The binder covered a mostly helical surface on the NifU N-terminal domain of a bacterial NIF system FeS cluster assembly protein, along with a neighbouring strand and loops. It was a 92-residue minibinder that faced the target with its third and fourth helices and the loop between them. All complexes described here were modelled, and all binding outcomes were predictions drawn from those models, not measurements.

Target sequence: MAKHLGRMNGPDASSYVKGPCGDEMEFYLIINDSKIEEVNFFTGGCESTMACGEKASELVEGKSLDDALGISPKMIKDSLPSLSKEEGHCSILAVTALFRAIADYLLKP

Starting binder sequence: DFLDALEKLFKKFKKAEDNFSENFEKAIKEAQKLVKESIKKTKSKKARKAYLIFYKLLKNYAEMYGEFSDSELIYLFDLLFDSFKSIFEKVR

The predicted pose of the binder on its target:
């Protein structure tokens, strides 16, 4: 069940990433005191892409921004044994989209 | 300059179809070196912050050594370069 799936109105930061194979992922963050209070993702992709977005969200919810920048595609892949070898790019997409959302916040004027 | 150097580095990696694991590690270390040099040169606080974020991202992707297929590593470099380009357009 994708607990963090959905677009968010009025986020403190967001991202949109389109991968080379055409897969897309969006992240939305509510940030307070340099911690991620709420995180949502959206993708029209397959179940594997959905699972990676949900796992990335689970790993960073409640974390400081510094700790959230510590997640890796390996951490996501290792947490989802149902991912096939050919589906590892979904973990790369999710981590990249999350990093870009954090960068969106940290680089605001 | 930086983006040109980074693009050339990633294109070199993608052309080397053998020994991807070894070439991946070298490419990430060279990219980190380029980022460190750029941090020293830049006078913009915003650009320096962007470089530090990308240094962290490169460090995290180094953990993929030996864990991912060649196509996944190529996917990673394409997405990483696009992300560098997108973010630096915002800090100009």
């Amino acid at each position: 069940m994708a607990k963090h799936l959905g677009r968010m109105n009025g986020p403190d930061a967001s991202s949109y990433v389109k991968g080379p194979c055409g897969d897309e992922m969006e992240f939305y963050l509510i940030i307070n005191d340099s911690k991620i209070e709420e995180v949502n993702f959206f993708t029209g992709g397959c179940e594997s892409t959905m699972a990676c977005g949900e796992k990335a969200s689970e790993l960073v919810e409640g974390k400081s921004l510094d700790d959230a920048l510590g997640i890796s595609p390996k951490m996501i892949k290792d947490s989802l044994p149902s991912l096939s070898k050919e589906e590892g790019h979904c973990s790369i997409l999710a981590v990249t989209a999350l990093f870009r959302a954090i960068a969106d916040y940290l680089l605001k004027p | 300059d930086f983006l040109d150097a980074l693009e050339k580095l990633f294109k070199k990696f993608k052309k080397a179809e053998d020994n991807f694991s070894e070439n991946f590690e070298k490419a990430i270390k060279e990219a980190q070196k380029l980022v460190k040099e750029s941090i020293k040169k830049t006078k913009s606080k915003k650009a320096r912050k962007a470089y530090l974020i990308f240094y962290k991202l490169l460090k995290n992707y180094a953990e993929m050594y030996g864990e991912f297929s060649d196509s996944e590593l190529i996917y990673l470099f394409d997405l990483l370069f696009d992300s560098f380009k997108s973010i630096f357009e915002k800090v100009r």

Each round mutated the incumbent, the best design up to that point, and was judged against it. Mutated positions always belong to the binder, and their contact partners to the target.

## Round 1

The p.Tyr61Phe/p.Val91Tyr mutant looked like a wash in the prediction. On helix 3, Phe61 kept the tyrosine's contacts with target Pro73 and Val95 but, lacking a hydroxyl, lost the hydrogen bond to Thr96. On helix 4, Tyr91 added one to target Asp104, while binder Lys46 let go of Leu107. Gains and losses may have cancelled, and the starting design remained the incumbent.

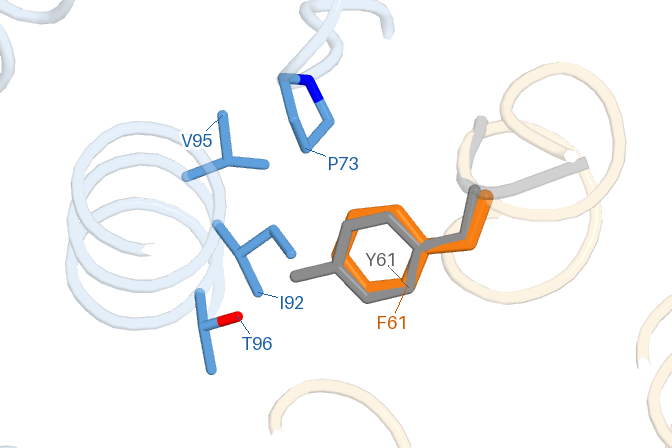
Close-up of p.Tyr61Phe near target Pro73, Val95 and Thr96, with the old side chain gray, the new one orange and target residues blue. Throughout, dashed lines are the polar contacts of just the one model drawn; the discussion ignores those that don't recur across predictions.

## Round 2

The binder was altered by p.Met64Asp/p.Glu72Gln, and its predicted grip was thereby tightened. Met64 had rested against target Pro73 and Ile92, whereas Asp64 hydrogen-bonded to Ser72 and the Lys74 backbone. On helix 4, Gln72 traded the glutamate's salt bridge with target Lys77 and bonds to the Gly88 and His89 backbone for a bond to the Lys85 backbone. Removing a charge near target Glu86 and Glu87 may have helped, though neither mutation was tested alone. Both were carried forward.

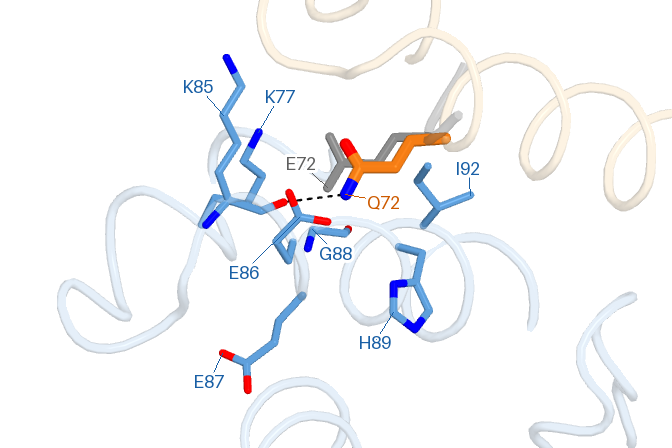
p.Glu72Gln with target Lys77, Lys85, Glu86, Glu87, Gly88 and His89.

## Round 3

In this model, p.Val35Ile/p.Leu76Ala appeared to leave the binder no better or worse at binding. Position 35, on helix 2, had no lasting target contact in either form. Ala76 still touched target Ile92, suggesting that leucine's bulk was dispensable. The incumbent stayed.

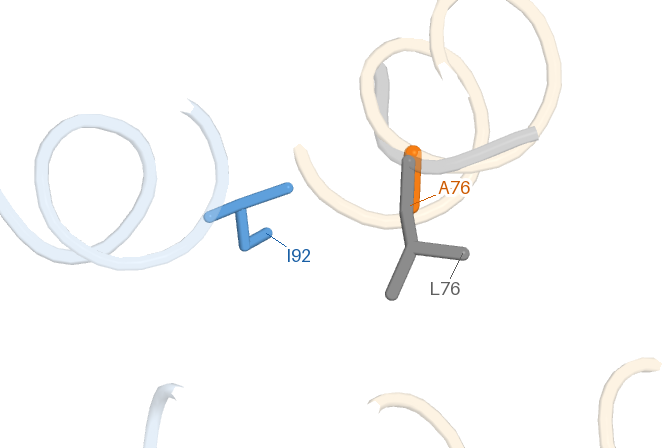
p.Leu76Ala beside target Ile92.

## Round 4

For the binder carrying p.Asn60Arg/p.Tyr61Leu/p.Asp78Thr/p.Ser83Thr, predicted association was favored over the incumbent. Arg60 gave up asparagine's backbone hydrogen bonds but stretched across target Gly70, Ile71, Ser72 and Phe99. Leu61 lost the tyrosine's hydrogen bonds and nestled against target Pro73, Ile92 and Val95. Thr78 stayed beside target Pro20, and Thr83 beside Arg100, though without serine's hydrogen bond. Together the mutations seemed to trade polar bonds usefully for nonpolar contact, and all four entered the incumbent.

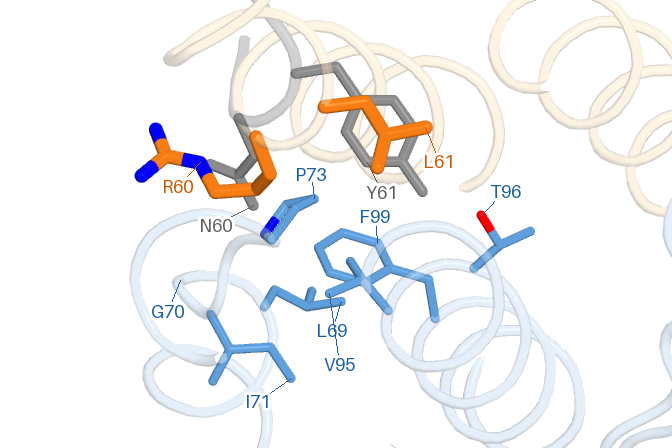
p.Asn60Arg/p.Tyr61Leu with target Gly70, Ile71, Pro73, Val95 and Phe99.

## Round 5

The p.Lys46Gln/p.Glu63Thr/p.Phe68Asn/p.Leu79Arg mutant looked like a large step backward in the model. Gln46 preserved lysine's contacts with target Leu107, but Thr63 lost a hydrogen bond to Ser72. In the loop, Asn68 only grazed target Lys77 and Ile92, where phenylalanine had sat firmly. Arg79 brought a charge to target Val17, Ile92 and Thr96 and lost leucine's contacts with Pro20 and Leu93. Polar groups on this largely nonpolar patch were a likely cost.

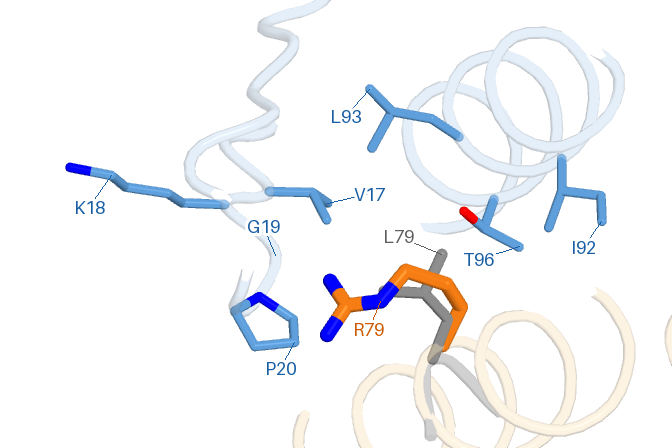
p.Leu79Arg among target Val17, Pro20, Ile92, Leu93 and Thr96.

## Round 6

With p.Gln72Trp/p.Tyr75Asn, the binder's modelled grip was greatly loosened. Tyr75 had spanned target Gly19, Pro20, Cys21, His89 and Ile92 and hydrogen-bonded to Asp23, while the short Asn75 reached only Pro20. Trp72 met target Cys21 and His89 but lost the bond to the Lys85 backbone. Its ring apparently could not make up for the missing tyrosine.

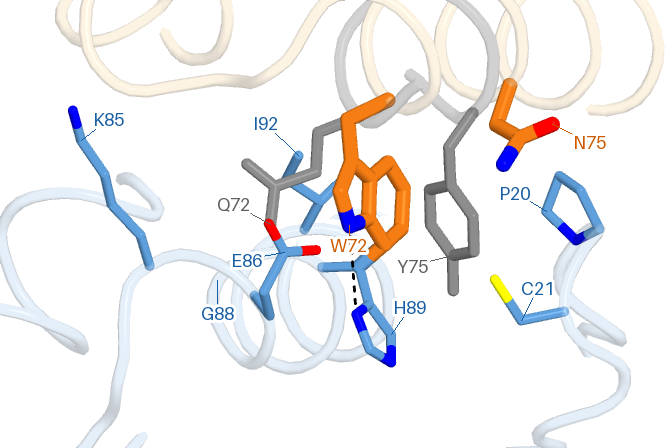
p.Gln72Trp/p.Tyr75Asn with target Pro20, Cys21, Lys85, His89 and Ile92.

## Round 7

In this model, p.Lys46Asp/p.Gln72Asp/p.Tyr75Phe/p.Ile87Met appeared to leave the binder worse at binding. Asp46 lost the hydrogen bond to the target Leu107 backbone, and Asp72, now against Gly88 and His89, lost the one to the Lys85 backbone. Phe75 kept most ring contacts but could not bond to target Asp23. Met87 added target Leu107 to its contact with Ala103, which seemingly did not repay the lost polar anchors.

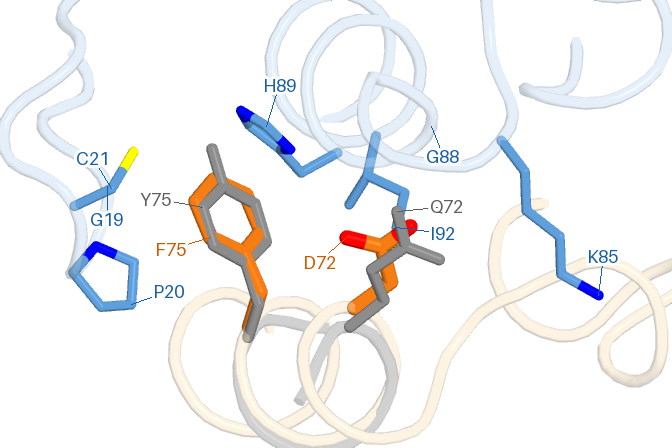
p.Gln72Asp/p.Tyr75Phe with target Pro20, Cys21, Lys85, Gly88 and His89.

## Round 8

For the binder carrying p.Ile53Arg/p.Val91Ile, computed association was strongly disfavored relative to the incumbent. Ile53, on helix 3, had fitted against target Ala103, Leu106 and Leu107. Arg53 kept Leu106 but turned toward Leu69 and formed a salt bridge with Asp66, and binder Lys46 lost its hold on Leu107. Ile91 touched target Leu107 just as valine had. The salt bridge was probably a poor exchange for hydrophobic cover on this helix.

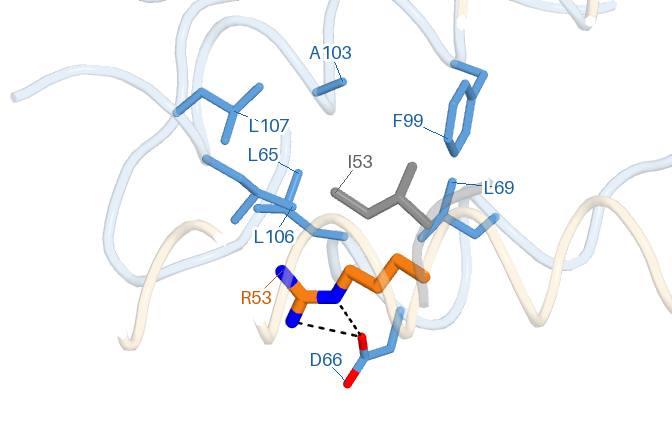
p.Ile53Arg with target Asp66, Leu69, Ala103, Leu106 and Leu107.

## Round 9

The p.Lys49Met/p.Ala50Gly/p.Glu67Asn/p.Leu79Phe mutant looked like a step backward in the prediction. Met49 kept its contacts with target Leu106 and Leu107, and position 67 stayed marginal. Gly50 nearly lost target Leu107, and glycine tends to destabilize helices. Phe79 spread onto target Val17, Lys18 and Gly19, while binder Tyr75 lost its bond to Asp23, perhaps displaced by the larger neighbour.

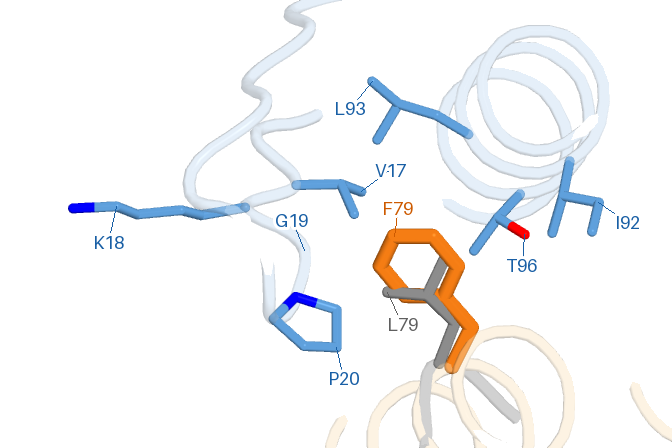
p.Leu79Phe with target Val17, Lys18, Gly19, Pro20 and Ile92.

## Round 10

The binder was altered by p.Lys49Trp/p.Ile53Leu/p.Gln72Ile, and its predicted grip was loosened. Trp49 still lay on target Leu106 and Leu107, and Leu53 added Phe99 to isoleucine's partners. Ile72 sat against target Glu86 and Gly88, unable to bond to the Lys85 backbone as glutamine had. That loss, or binder Arg60 slipping off Ile71 and Phe99, may have outweighed the added contact.

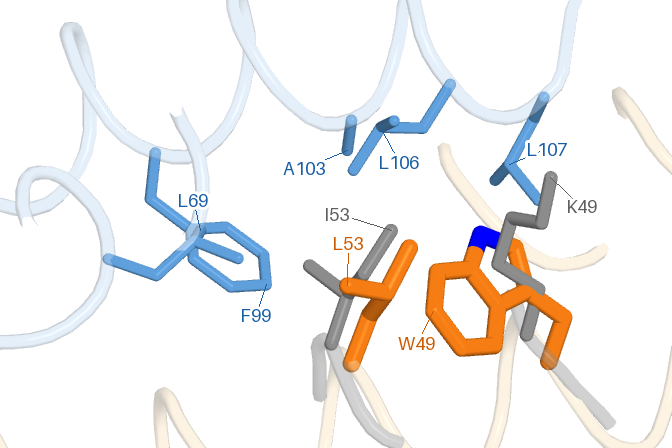
p.Lys49Trp/p.Ile53Leu with target Phe99, Ala103, Leu106 and Leu107.

## Round 11

In this model, p.Glu63Leu/p.Phe68Val/p.Leu79Glu/p.Thr83Asn appeared to leave the binder far worse at binding. Leu63 and Val68 had no stable target contact, forfeiting the bond to Ser72 and the ring's contacts with Lys77 and Ile92. Glu79 withdrew from target Ile92, Leu93 and Thr96 and touched only Gly19. Asn83 gained hydrogen bonds with target Lys18 and Arg100, but these apparently could not offset uncovering the hydrophobic patch.

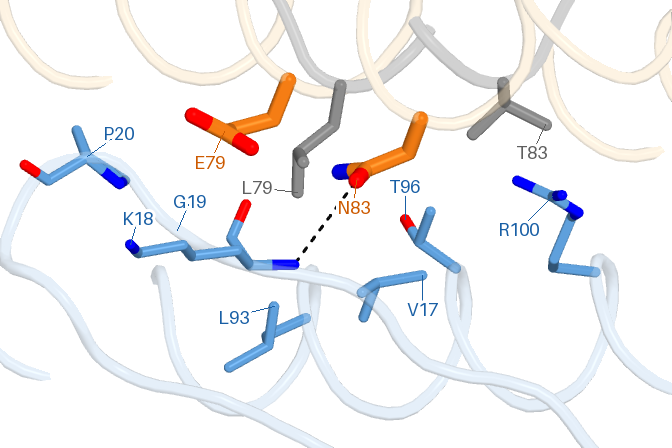
p.Leu79Glu/p.Thr83Asn with target Lys18, Gly19, Leu93, Thr96 and Arg100.

## Round 12

For the binder carrying p.Arg60Ser/p.Glu63Tyr/p.Phe68Trp/p.Tyr75Asp, predicted association was disfavored relative to the incumbent. Ser60 retained only target Ser72 from arginine's broad footprint, and Tyr63 swapped its bond to Ser72 for contact with Lys77. Trp68 stayed on target Ile92 and reached Gly88 and His89. Asp75, like asparagine earlier, touched only target Pro20. Shortening side chains 60 and 75 plausibly caused the decline.

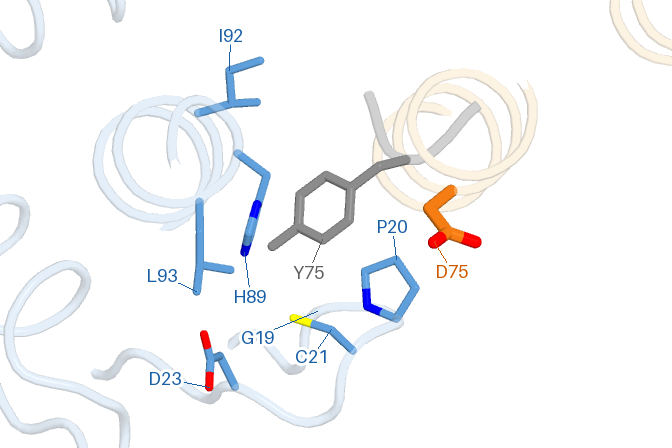
p.Tyr75Asp with target Pro20, Cys21, Asp23, His89 and Ile92.

## Round 13

The p.Leu57Ile/p.Leu76Met/p.Asp82Lys mutant looked like a step backward as modelled. Ile57 and Met76 kept their respective target partners, Phe99 and Ile92, and Lys82 gained a hydrogen bond to the Lys18 backbone. Binder Arg60 and Leu61 shed some contacts, but those at the mutated positions did not explain the result.

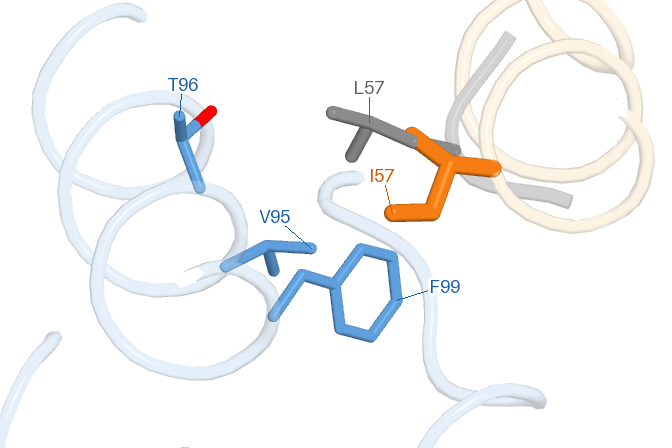
p.Leu57Ile beside target Val95, Thr96 and Phe99.

## Round 14

With p.Ala50Ile/p.Leu76Ala/p.Asp82Glu, the binder's computed grip was tightened. Ile50 met target Ala103 where alanine had met Leu107, and nearby binder Ile53 left Leu107 while gaining Leu69, Phe99 and Ile102. Ala76 kept target Ile92, and Glu82 had no lasting contact where aspartate had brushed Arg100. The larger residue at 50 may have reseated helix 3, especially as p.Leu76Ala had been part of a neutral pair earlier, but it was not tested alone. All three were carried forward.

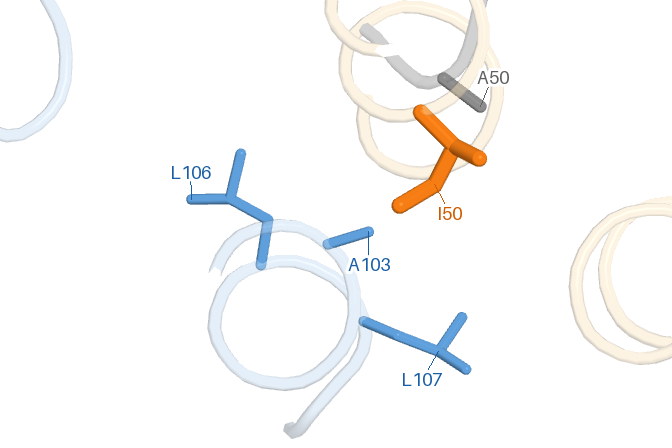
p.Ala50Ile with target Ala103, Leu106 and Leu107.

## Round 15

In this model, p.Lys46Leu/p.Phe68Glu/p.Thr83Trp/p.Phe84His appeared to leave the binder far worse at binding. Leu46 lost the bond to the target Leu107 backbone. Glu68 formed a salt bridge with target Lys77 but abandoned Pro73, Gly88 and Ile92. Trp83 shifted from target Val17 and Thr96 toward Phe99 and Ala103, while His84 lost phenylalanine's contacts with Phe99 and Arg100. Removing both phenylalanines probably cost much hydrophobic contact.

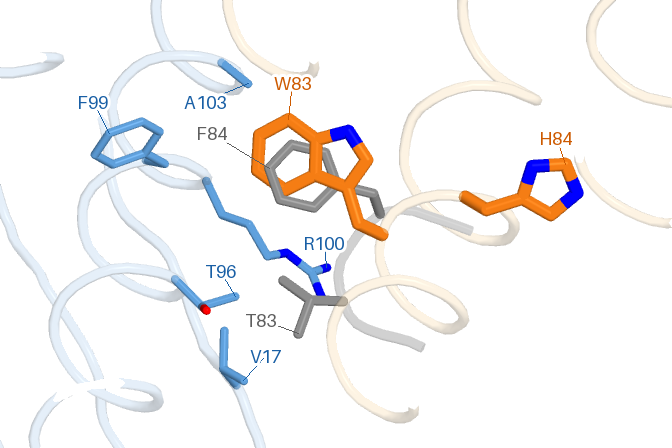
p.Thr83Trp/p.Phe84His with target Val17, Thr96, Phe99, Arg100 and Ala103.

## Round 16

For the binder carrying p.Ile39Lys/p.Lys46Arg, predicted association was on par with the incumbent, which stayed. Position 39, on helix 2, was away from the interface. Arg46 reproduced lysine's contact and backbone hydrogen bond with target Leu107, suggesting that either long, basic side chain served.

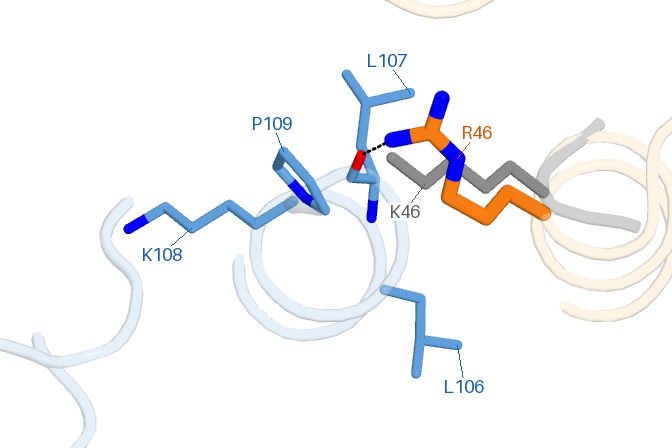
p.Lys46Arg near target Leu106, Leu107, Lys108 and Pro109.

## Round 17

The p.Lys45Pro/p.Arg48Lys mutant looked like a wash in the model. Neither position engaged the target before or after, and proline was presumably tolerated because it sat near the start of helix 3. The incumbent was retained.

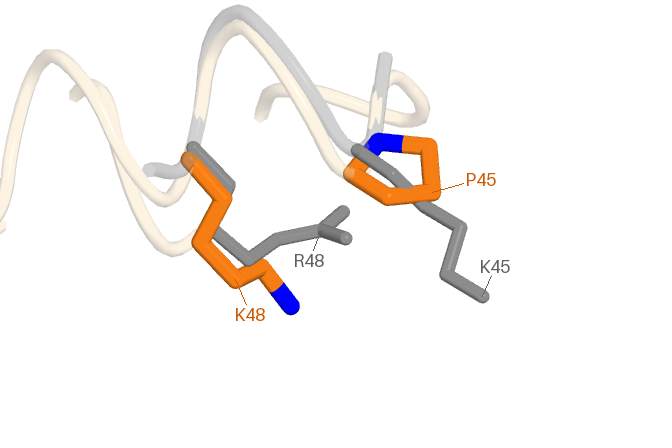
p.Lys45Pro/p.Arg48Lys, with no target residue close enough to be drawn.

## The resulting design

The best design was that of round 14, which combined the mutations of rounds 2, 4 and 14. It was predicted to bind far better than the start, and its interface was modelled with confidence.

Final binder sequence: DFLDALEKLFKKFKKAEDNFSENFEKAIKEAQKLVKESIKKTKSKKARKIYLIFYKLLKRLAEDYGEFSDSQLIYAFTLLFETFKSIFEKVR

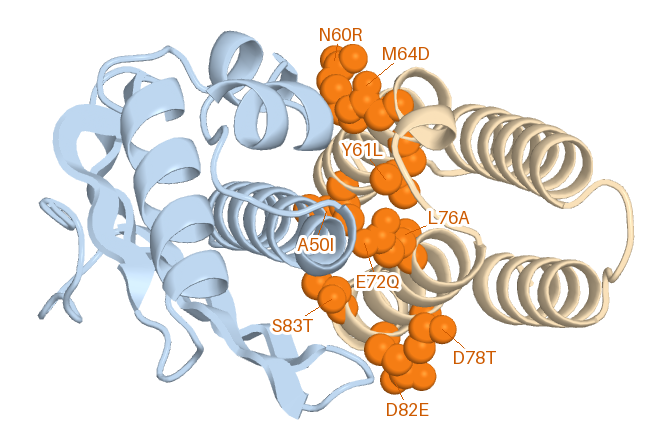
The whole final complex, with the target pale blue, the binder pale orange and side chains that differ from the start as orange spheres.

## What the target wanted

The predictions favored hydrophobic cover in two regions. Along helix 3, binder Ile50, Ile53 and Leu57 covered target Leu69, Phe99, Ile102, Ala103 and Leu106, with Phe84 and Ile87 joining from helix 4. Around target Ile92, the favored set was aromatic Phe68, aliphatic Leu79 and Tyr75, whose ring lay over Pro20 and Cys21 while its hydroxyl reached Asp23. Small side chains sufficed at binder positions 76 and 83.

At the edges, the models favored polar anchors: binder lysine or arginine at 46 for the target Leu107 backbone, Arg60 along Leu69 to Ser72, Asp64 for Ser72 and Lys74, and Gln72 for the Lys85 backbone.

They argued against charges at binder positions 53, 68 and 79, loss of the ring at 68, 75 or 84, and replacement of Gln72, although each was tested alongside other mutations. New salt bridges did not rescue predicted binding when hydrophobic contact was surrendered.